Redesigning a minibinder for a putative Se/S carrier domain

The target is the putative Se/S carrier protein-like domain-containing protein from Alkaliphilus metalliredigens.

Target sequence: MSGGDQMYEKLIHQEYYLMVFHSKSYVVQLYQYLRRNYENKFDLISTPCRLKAGCSYSLRFYQLDDLNIIKNILAEQPQHFSTTKGVVYLSQRVNKRRTFTKIETI

Starting binder sequence: MSKLEKFIRRIALEGMRYRNAINAFMVESFSPEERERYREELKRITMNAIRELGFTKEELKEYREDILDELAAFLNPFQAEAIKEALEEA

Here is the predicted structure of the unmutated complex.
Amino acid sequence: MSGGDQMYEKLIHQEYYLMVFHSKSYVVQLYQYLRRNYENKFDLISTPCRLKAGCSYSLRFYQLDDLNIIKNILAEQPQHFSTTKGVVYLSQRVNKRRTFTKIETI
Amino acid sequence: MSKLEKFIRRIALEGMRYRNAINAFMVESFSPEERERYREELKRITMNAIRELGFTKEELKEYREDILDELAAFLNPFQAEAIKEALEEA
């Protein structure tokens, strides 16, 4: 089995958390900050189709405690004009299908 | 393995091959021209996979969202958008 096949098998089964925001621009800005300051903890992905219609971006992370990093940044940035918050999902693969379960709204 | 599973695996492996090359640039590293060339390459790879695995237009309409949801774990948003466009254009 090649190295790529081993990585595919790992990632297809990997559980992760996903924070979904309404604002595309806000998420990219937050991601750039997280990338620079918390390297390797957060990814930017396209929001899965079943979670919301239309194109948007979401933040993926792997430890629930890392949500506190996002919460602290949001608490320190009161300058947002929108009241839109995020919804956090746990993503798991069940019976060969990726599932998403809401765990928190922030 | 079903042809849908073969398709997802093939695109996932291809996307992972380039992911490190483009992750740092999501915001900064490639010129618009370089991004467009890579985007067209991804679309071509996707179109080839569709043809080689024998997908019909009706199957693509049926599977499109499932494909994109499964691929989200492997692709950055730039790659995902290119793949989405290829699926829509096929």

Every structure here is computed, and every change in binding reflects how a prediction model judges the interface, not a measurement.

Problem: What happens when the binder takes R to Q at position 19 (helix 1) and L to A at position 42 (helix 3)?

Solution: Predicted affinity is essentially unchanged, so the starting design remains the running best. Q19 removes a positive charge near the target's R60, which could ease repulsion, but makes no lasting contact. Position 42 is off the interface either way.

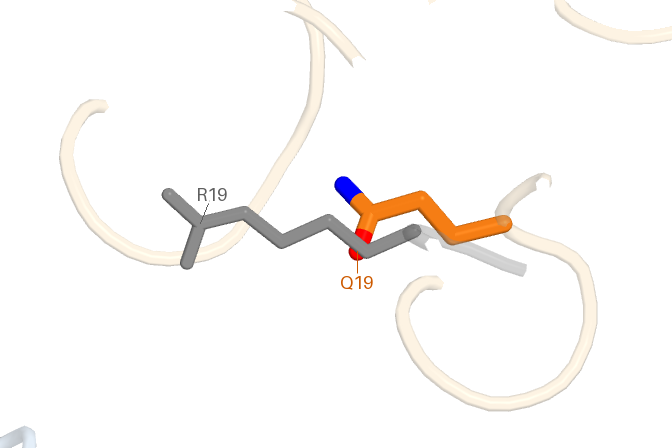
R to Q at position 19, with the old binder overlaid on the new pose and no target residue near enough to draw; close-ups show old side chains gray, new ones orange and target residues blue. In every panel, a dashed line is a polar contact in that particular model; the text counts only contacts that most of the models share.

Problem: What about R to K at position 9 (helix 1), F to E at 25 (helix 2), F to L at 55 (a loop) and E to L at 65 (helix 4)?

Solution: The variant is expected to enhance affinity greatly and becomes the running best. Where F25 made no steady contact, E25 forms a salt bridge with the target's R35, a plausible contributor. K9 keeps the target's D5 and Y8 but loses E9, L65 only grazes the target's C49 and R50, and L55 stays off the interface. No single replacement can take the credit.

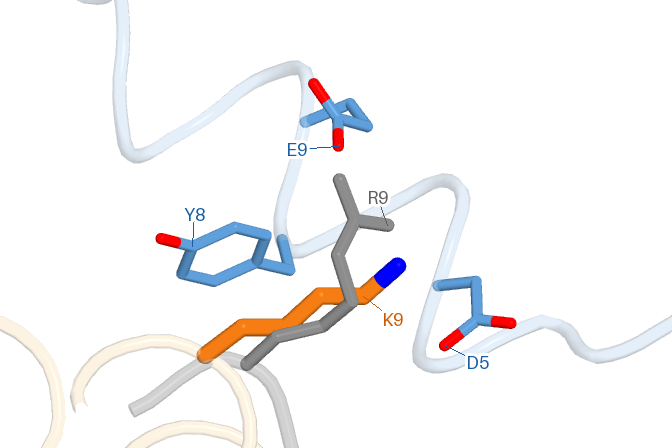
R to K at position 9, with target residues D5, Y8 and E9.

Problem: How does K to R at position 9 fare alongside N to Y at loop position 76?

Solution: Predicted affinity is higher, and both replacements carry forward. R9 meets the target's D5 and Y8 just as lysine did. Y76 trades a backbone hydrogen bond with the target's S46 for light contact with S46 and Y57. The gain may lie elsewhere: binder R19 now hydrogen-bonds to the target's L44 backbone, and binder E28 rests against its Y57.

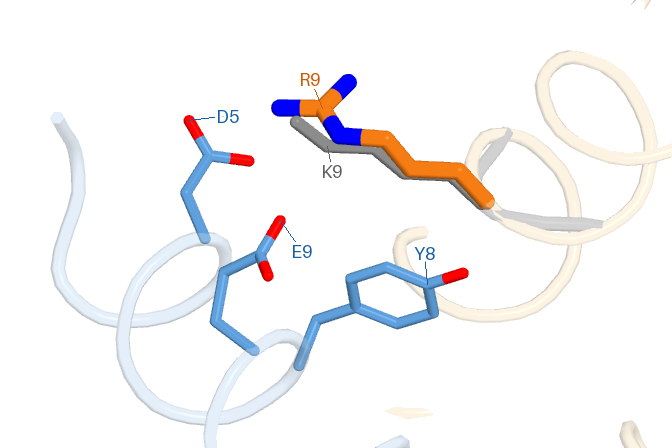
K to R at position 9, beside the target's D5, Y8 and E9.

Problem: What follows from V to N at position 27 and E to L at 28 (helix 2), A to R at 72 (helix 4) and P to S at 77 (helix 5)?

Solution: The set is computed to be strongly unfavorable. The binder shifts, and positions 27, 28 and 77 all leave the target's Y57. L28 cannot make glutamate's hydrogen bond, and S77 loses proline's fit against the target's S46, C55 and S56. R72 still meets the target's P48 but gives up the backbone pairing with S46, perhaps through crowding.

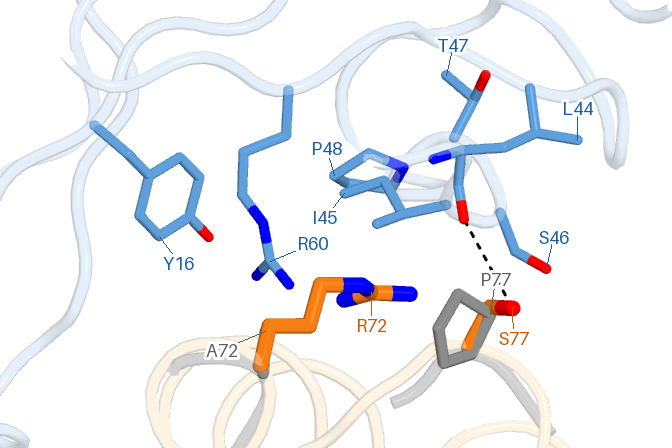
A to R at 72 and P to S at 77 near target residues including S46 and P48, with the old binder overlaid on the new pose.

Problem: What is the effect of A to P at position 12 (helix 1) with A to D at 73 (helix 4)?

Solution: Predicted affinity is far lower, and the model cannot place the binder reliably. In the running best, these alanines lie against the target's Y8 and Y16, respectively. Proline may distort helix 1, while aspartate may bury a charge beside an aromatic ring.

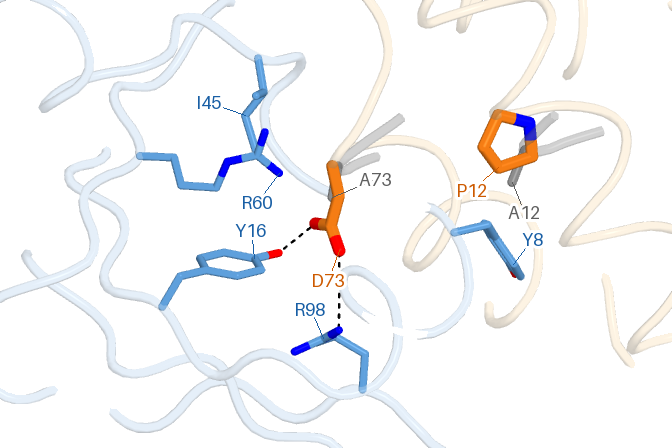
A to D at 73 and A to P at 12, with target residues including Y8, Y16 and R60.

Problem: How does the binder respond to E to S at position 28 and F to I at 74 (helix 4)?

Solution: These replacements are expected to reduce affinity sharply. Serine seems too short to keep glutamate's contacts with the target's V28 and Y57. F74 covers a hydrophobic patch formed by the target's Y8, L11 and I12, and the smaller isoleucine misses I12.

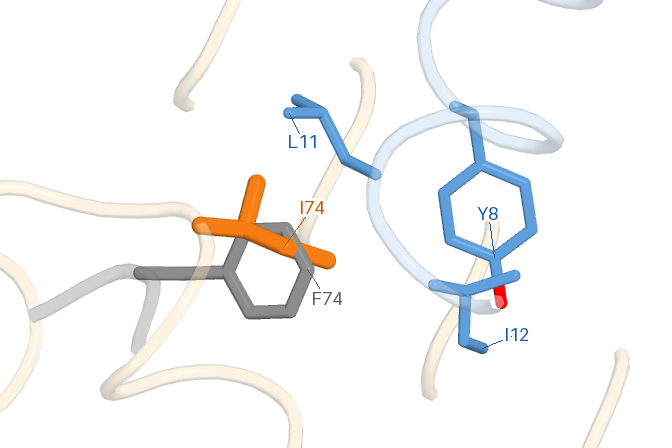
F to I at position 74, with the target's Y8, L11 and I12.

Problem: What comes of E to K at position 25 and D to N at 69 (helix 4)?

Solution: Predicted affinity drops far below the running best. Neutral N69 hydrogen-bonds to the target's backbone at C49 and R50, but loses the R50 salt bridge and the packing on R98 and F100. K25 brings a positive charge toward the target's R35. Both replacements remove an acid facing arginine, a likely cost.

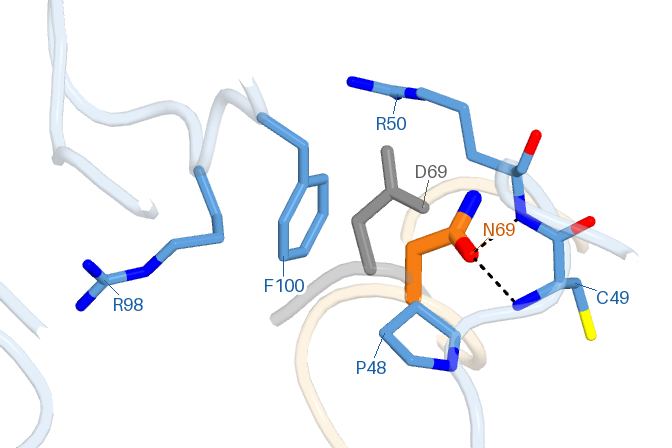
D to N at position 69, among the target's P48, C49, R50, R98 and F100.

Problem: What do A to L at position 73 and Y to Q at 76 do?

Solution: The pair is computed to be unfavorable. L73 extends beyond the target's Y16 to Q14 and R60, while Q76 leaves the target's S46 and Y57 and only brushes L44. Binder E28 also loses Y57. The extra bulk at 73 may nudge the binder out of place.

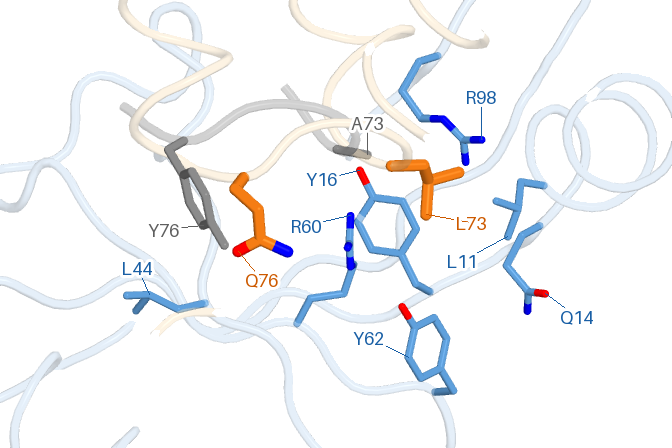
A to L at 73 and Y to Q at 76, with target residues including Q14, Y16, L44 and R60.

Problem: What about R to M at position 9 and M to F at 16 (helix 1), plus E to R at 25 and V to D at 27?

Solution: Predicted affinity is lower. M9 still lies on the target's Y8 but cannot form the salt bridge to D5. F16 loses methionine's packing on the target's M7 and Y8, and R25 makes no lasting contact. D27 gains a hydrogen bond to the target's Y57, but binder E28 loses its own.

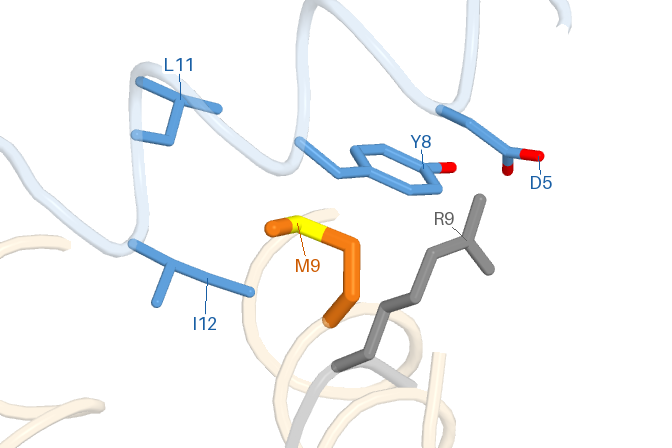
R to M at position 9, with the target's D5, Y8, L11 and I12.

Problem: How do A to E at position 21 (helix 1) and N to R at loop position 23 play out?

Solution: The variant is computed to be favorable and becomes the running best. Position 21 stays off the interface. Unlike N23, R23 packs against the target's R35 despite their like charges, as the flat ends of arginines can stack. Binder A24 also settles onto the target's Y57. Which change matters is unclear.

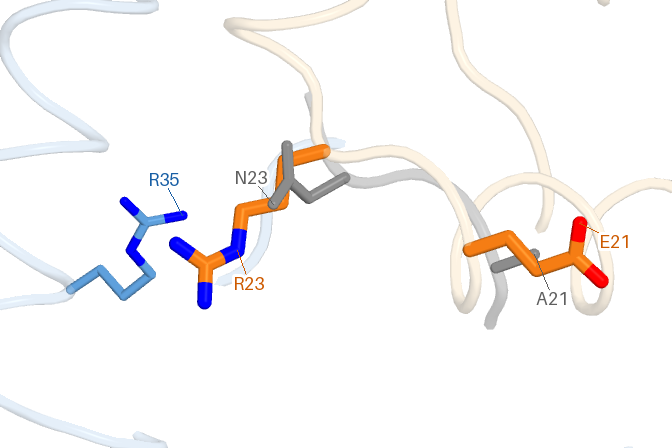
N to R at 23 and A to E at 21, with the target's R35.

Problem: What results from L to T at position 13 (helix 1), D to M at 69, F to S at 74 and Y to F at 76?

Solution: Expected affinity falls steeply, and no dependable binding arrangement emerges. In the running best, L13 meets the target's G4 and Y76 its Y57. The likelier costs are that methionine cannot pair with the target's R50, and that serine cannot cover its Y8, L11 and I12.

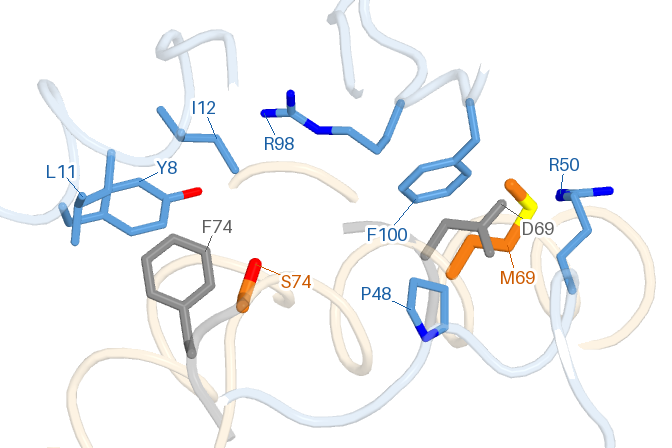
D to M at 69 and F to S at 74 near target residues including Y8, L11, I12 and R50, with the variant overlaid on the earlier pose.

Problem: What happens with M to L at position 16, A to S at 73, P to E at 77 and A to V at 80 (helix 5)?

Solution: The combination is computed to be highly unfavorable. L16 and V80 keep their predecessors' contacts, while S73 swaps packing on the target's Y16 for a backbone hydrogen bond with R60. E77 retains the target's S46 and S56 but loses C55 and Y57. Polar side chains may suit these compact sites poorly.

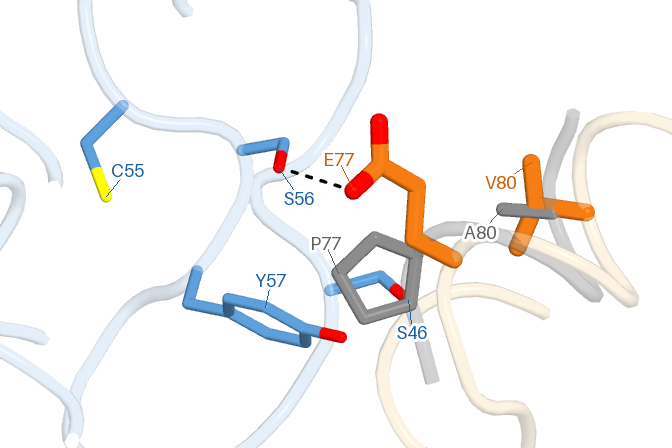
P to E at 77 and A to V at 80, with the target's S46, C55, S56 and Y57.

Problem: How does R to K at position 9 fare with A to G at 82 (helix 5)?

Solution: This is expected to reduce affinity. K9 stays on the target's Y8 but loses the D5 salt bridge. Position 82 is off the interface before and after, though flexible glycine could loosen its helix.

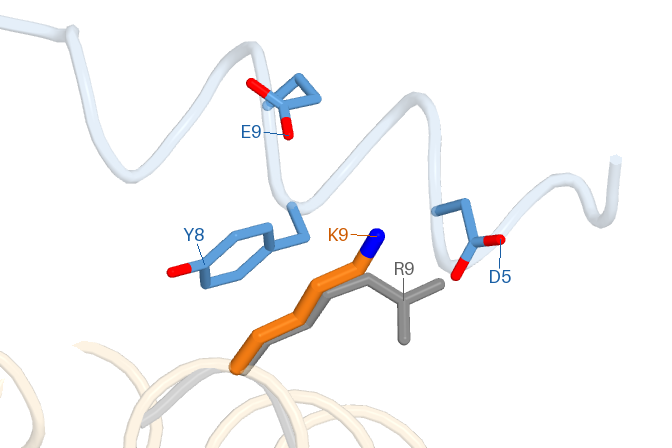
R to K at position 9, near target residues D5, Y8 and E9.

Problem: And R to K at position 9 with R to N at 23?

Solution: Predicted affinity is about the same, and the running best stands. Here K9 keeps both D5 and Y8 on the target, so lysine can serve, and G82 may explain the previous drop. N23 only skims the target's R35, suggesting that the arginine stacking is dispensable.

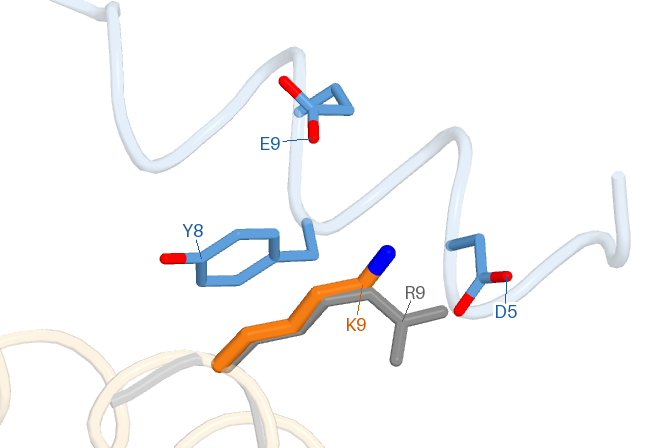
R to K at position 9, shown with the target's D5, Y8 and E9.

Problem: What is the effect of A to I at position 24 (helix 2) and D to L at 66 (helix 4)?

Solution: Predicted affinity is lower. I24 adds the target's V28, Y31 and L44 to alanine's contact with Y57. L66 still touches the target's R97 but forfeits the salt bridges to R50 and R97. The lost charge pairing may outweigh the added packing.

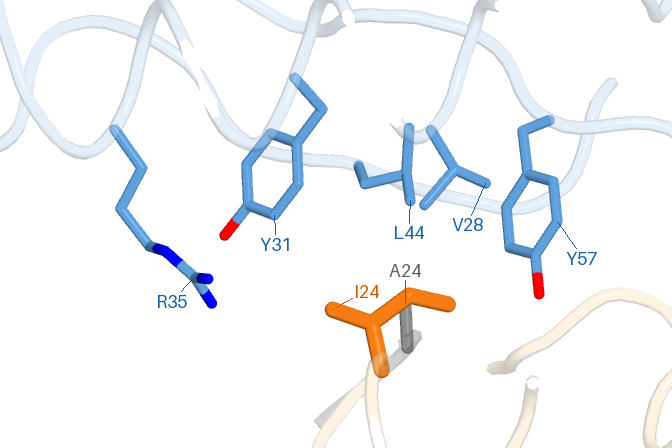
A to I at position 24, among the target's V28, Y31, R35, L44 and Y57.

Problem: What about I to L at position 8 (helix 1), A to F at 24, L to W at 68 (helix 4) and D to Y at 69?

Solution: The variant is computed to be very unfavorable, and its placement is uncertain. In the running best, I8 and L68 only graze the target's Y8 and C49, and A24 sits on its Y57. Large aromatic rings may not fit, and Y69 removes the acid that pairs with the target's R50.

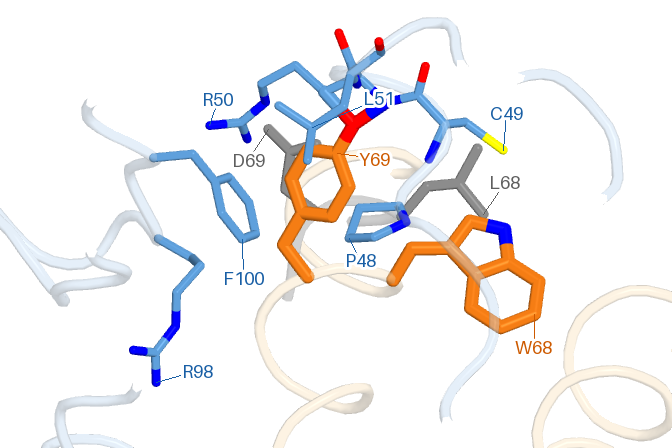
D to Y at 69 and L to W at 68, with target residues including C49, R50, R98 and F100.

Problem: What follows from A to N at position 24, E to W at 25, L to A at 65 and E to K at 81 (helix 5)?

Solution: Predicted affinity is much lower. N24 leaves the target's Y57, and W25 loses glutamate's packing on the target's Q32 and salt bridge to R35. A65 and K81 keep their earlier contacts with the target's R50 and C55, which points toward helix 2 as the cause.

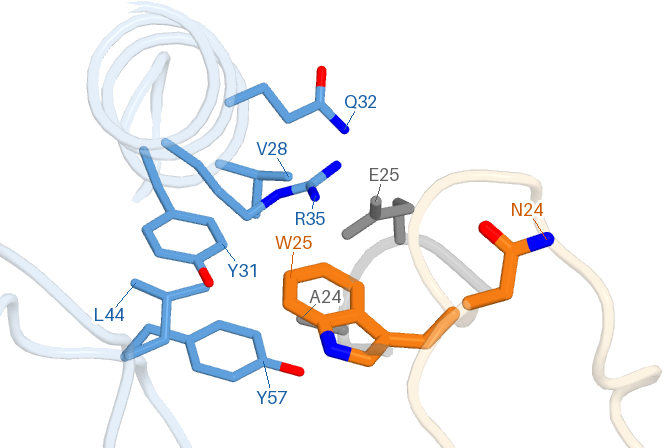
E to W at 25 and A to N at 24, with target residues including Q32, R35 and Y57.

Problem: How does the binder handle R to K at position 19, E to D at 28, L to F at loop position 75 and A to S at 80?

Solution: These replacements are expected to reduce affinity substantially. K19 loses the hydrogen bond to the target's L44 backbone, and the shorter D28 misses the target's Y57 despite keeping its charge. F75 preserves the backbone pairing with the target's S46, and S80 adds a hydrogen bond there, apparently without compensating.

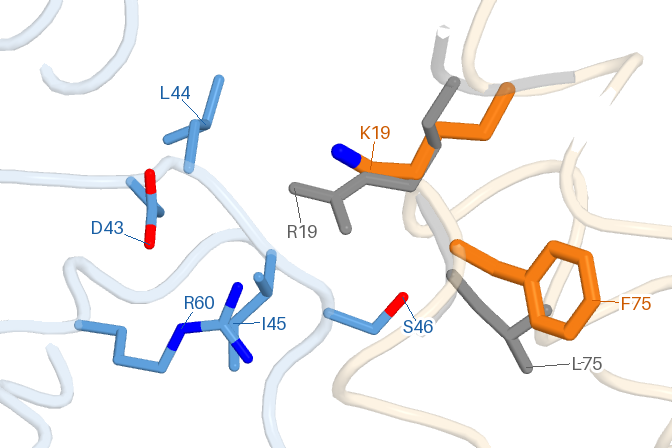
R to K at 19 and L to F at 75, with the target's D43, L44, I45, S46 and R60.

The best design overall differs from the start by F to E at 25, F to L at 55, E to L at 65, N to Y at 76, A to E at 21 and N to R at 23. Its interface is modelled with confidence, and its predicted affinity is far higher.

Final binder sequence: MSKLEKFIRRIALEGMRYRNEIRAEMVESFSPEERERYREELKRITMNAIRELGLTKEELKEYRLDILDELAAFLYPFQAEAIKEALEEA

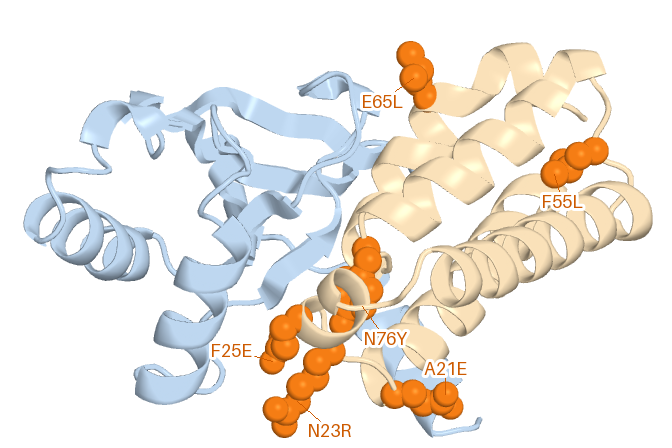
The final complex, target pale blue and binder pale orange, with side chains that differ from the start as orange spheres.

Because replacements came in groups, the lessons for single positions are inferences. The predictions favor acids facing the target's arginines: binder E25 at R35, and binder D66, D69 and E70 at the cluster of R50, R93, R97 and R98. Position 9 suits arginine or lysine, which can pair with the target's D5 while lying on Y8.

They also favor a large hydrophobic ring at binder position 74, over the target's Y8, L11 and I12, supported by binder M16 and by small alanines at 12 and 73. Binder A24, E28, Y76 and P77 gather around the target's Y57, with glutamate's length apparently needed at 28. The binder's backbone at 72 and 75 pairs with the target's S46, and binder R19 reaches the target's L44 backbone.

The predictions argue against neutralizing or reversing the interface acids, shortening E28, shrinking F74, replacing P77 with a polar residue, crowding positions 72 and 73, or putting proline or glycine within the helices.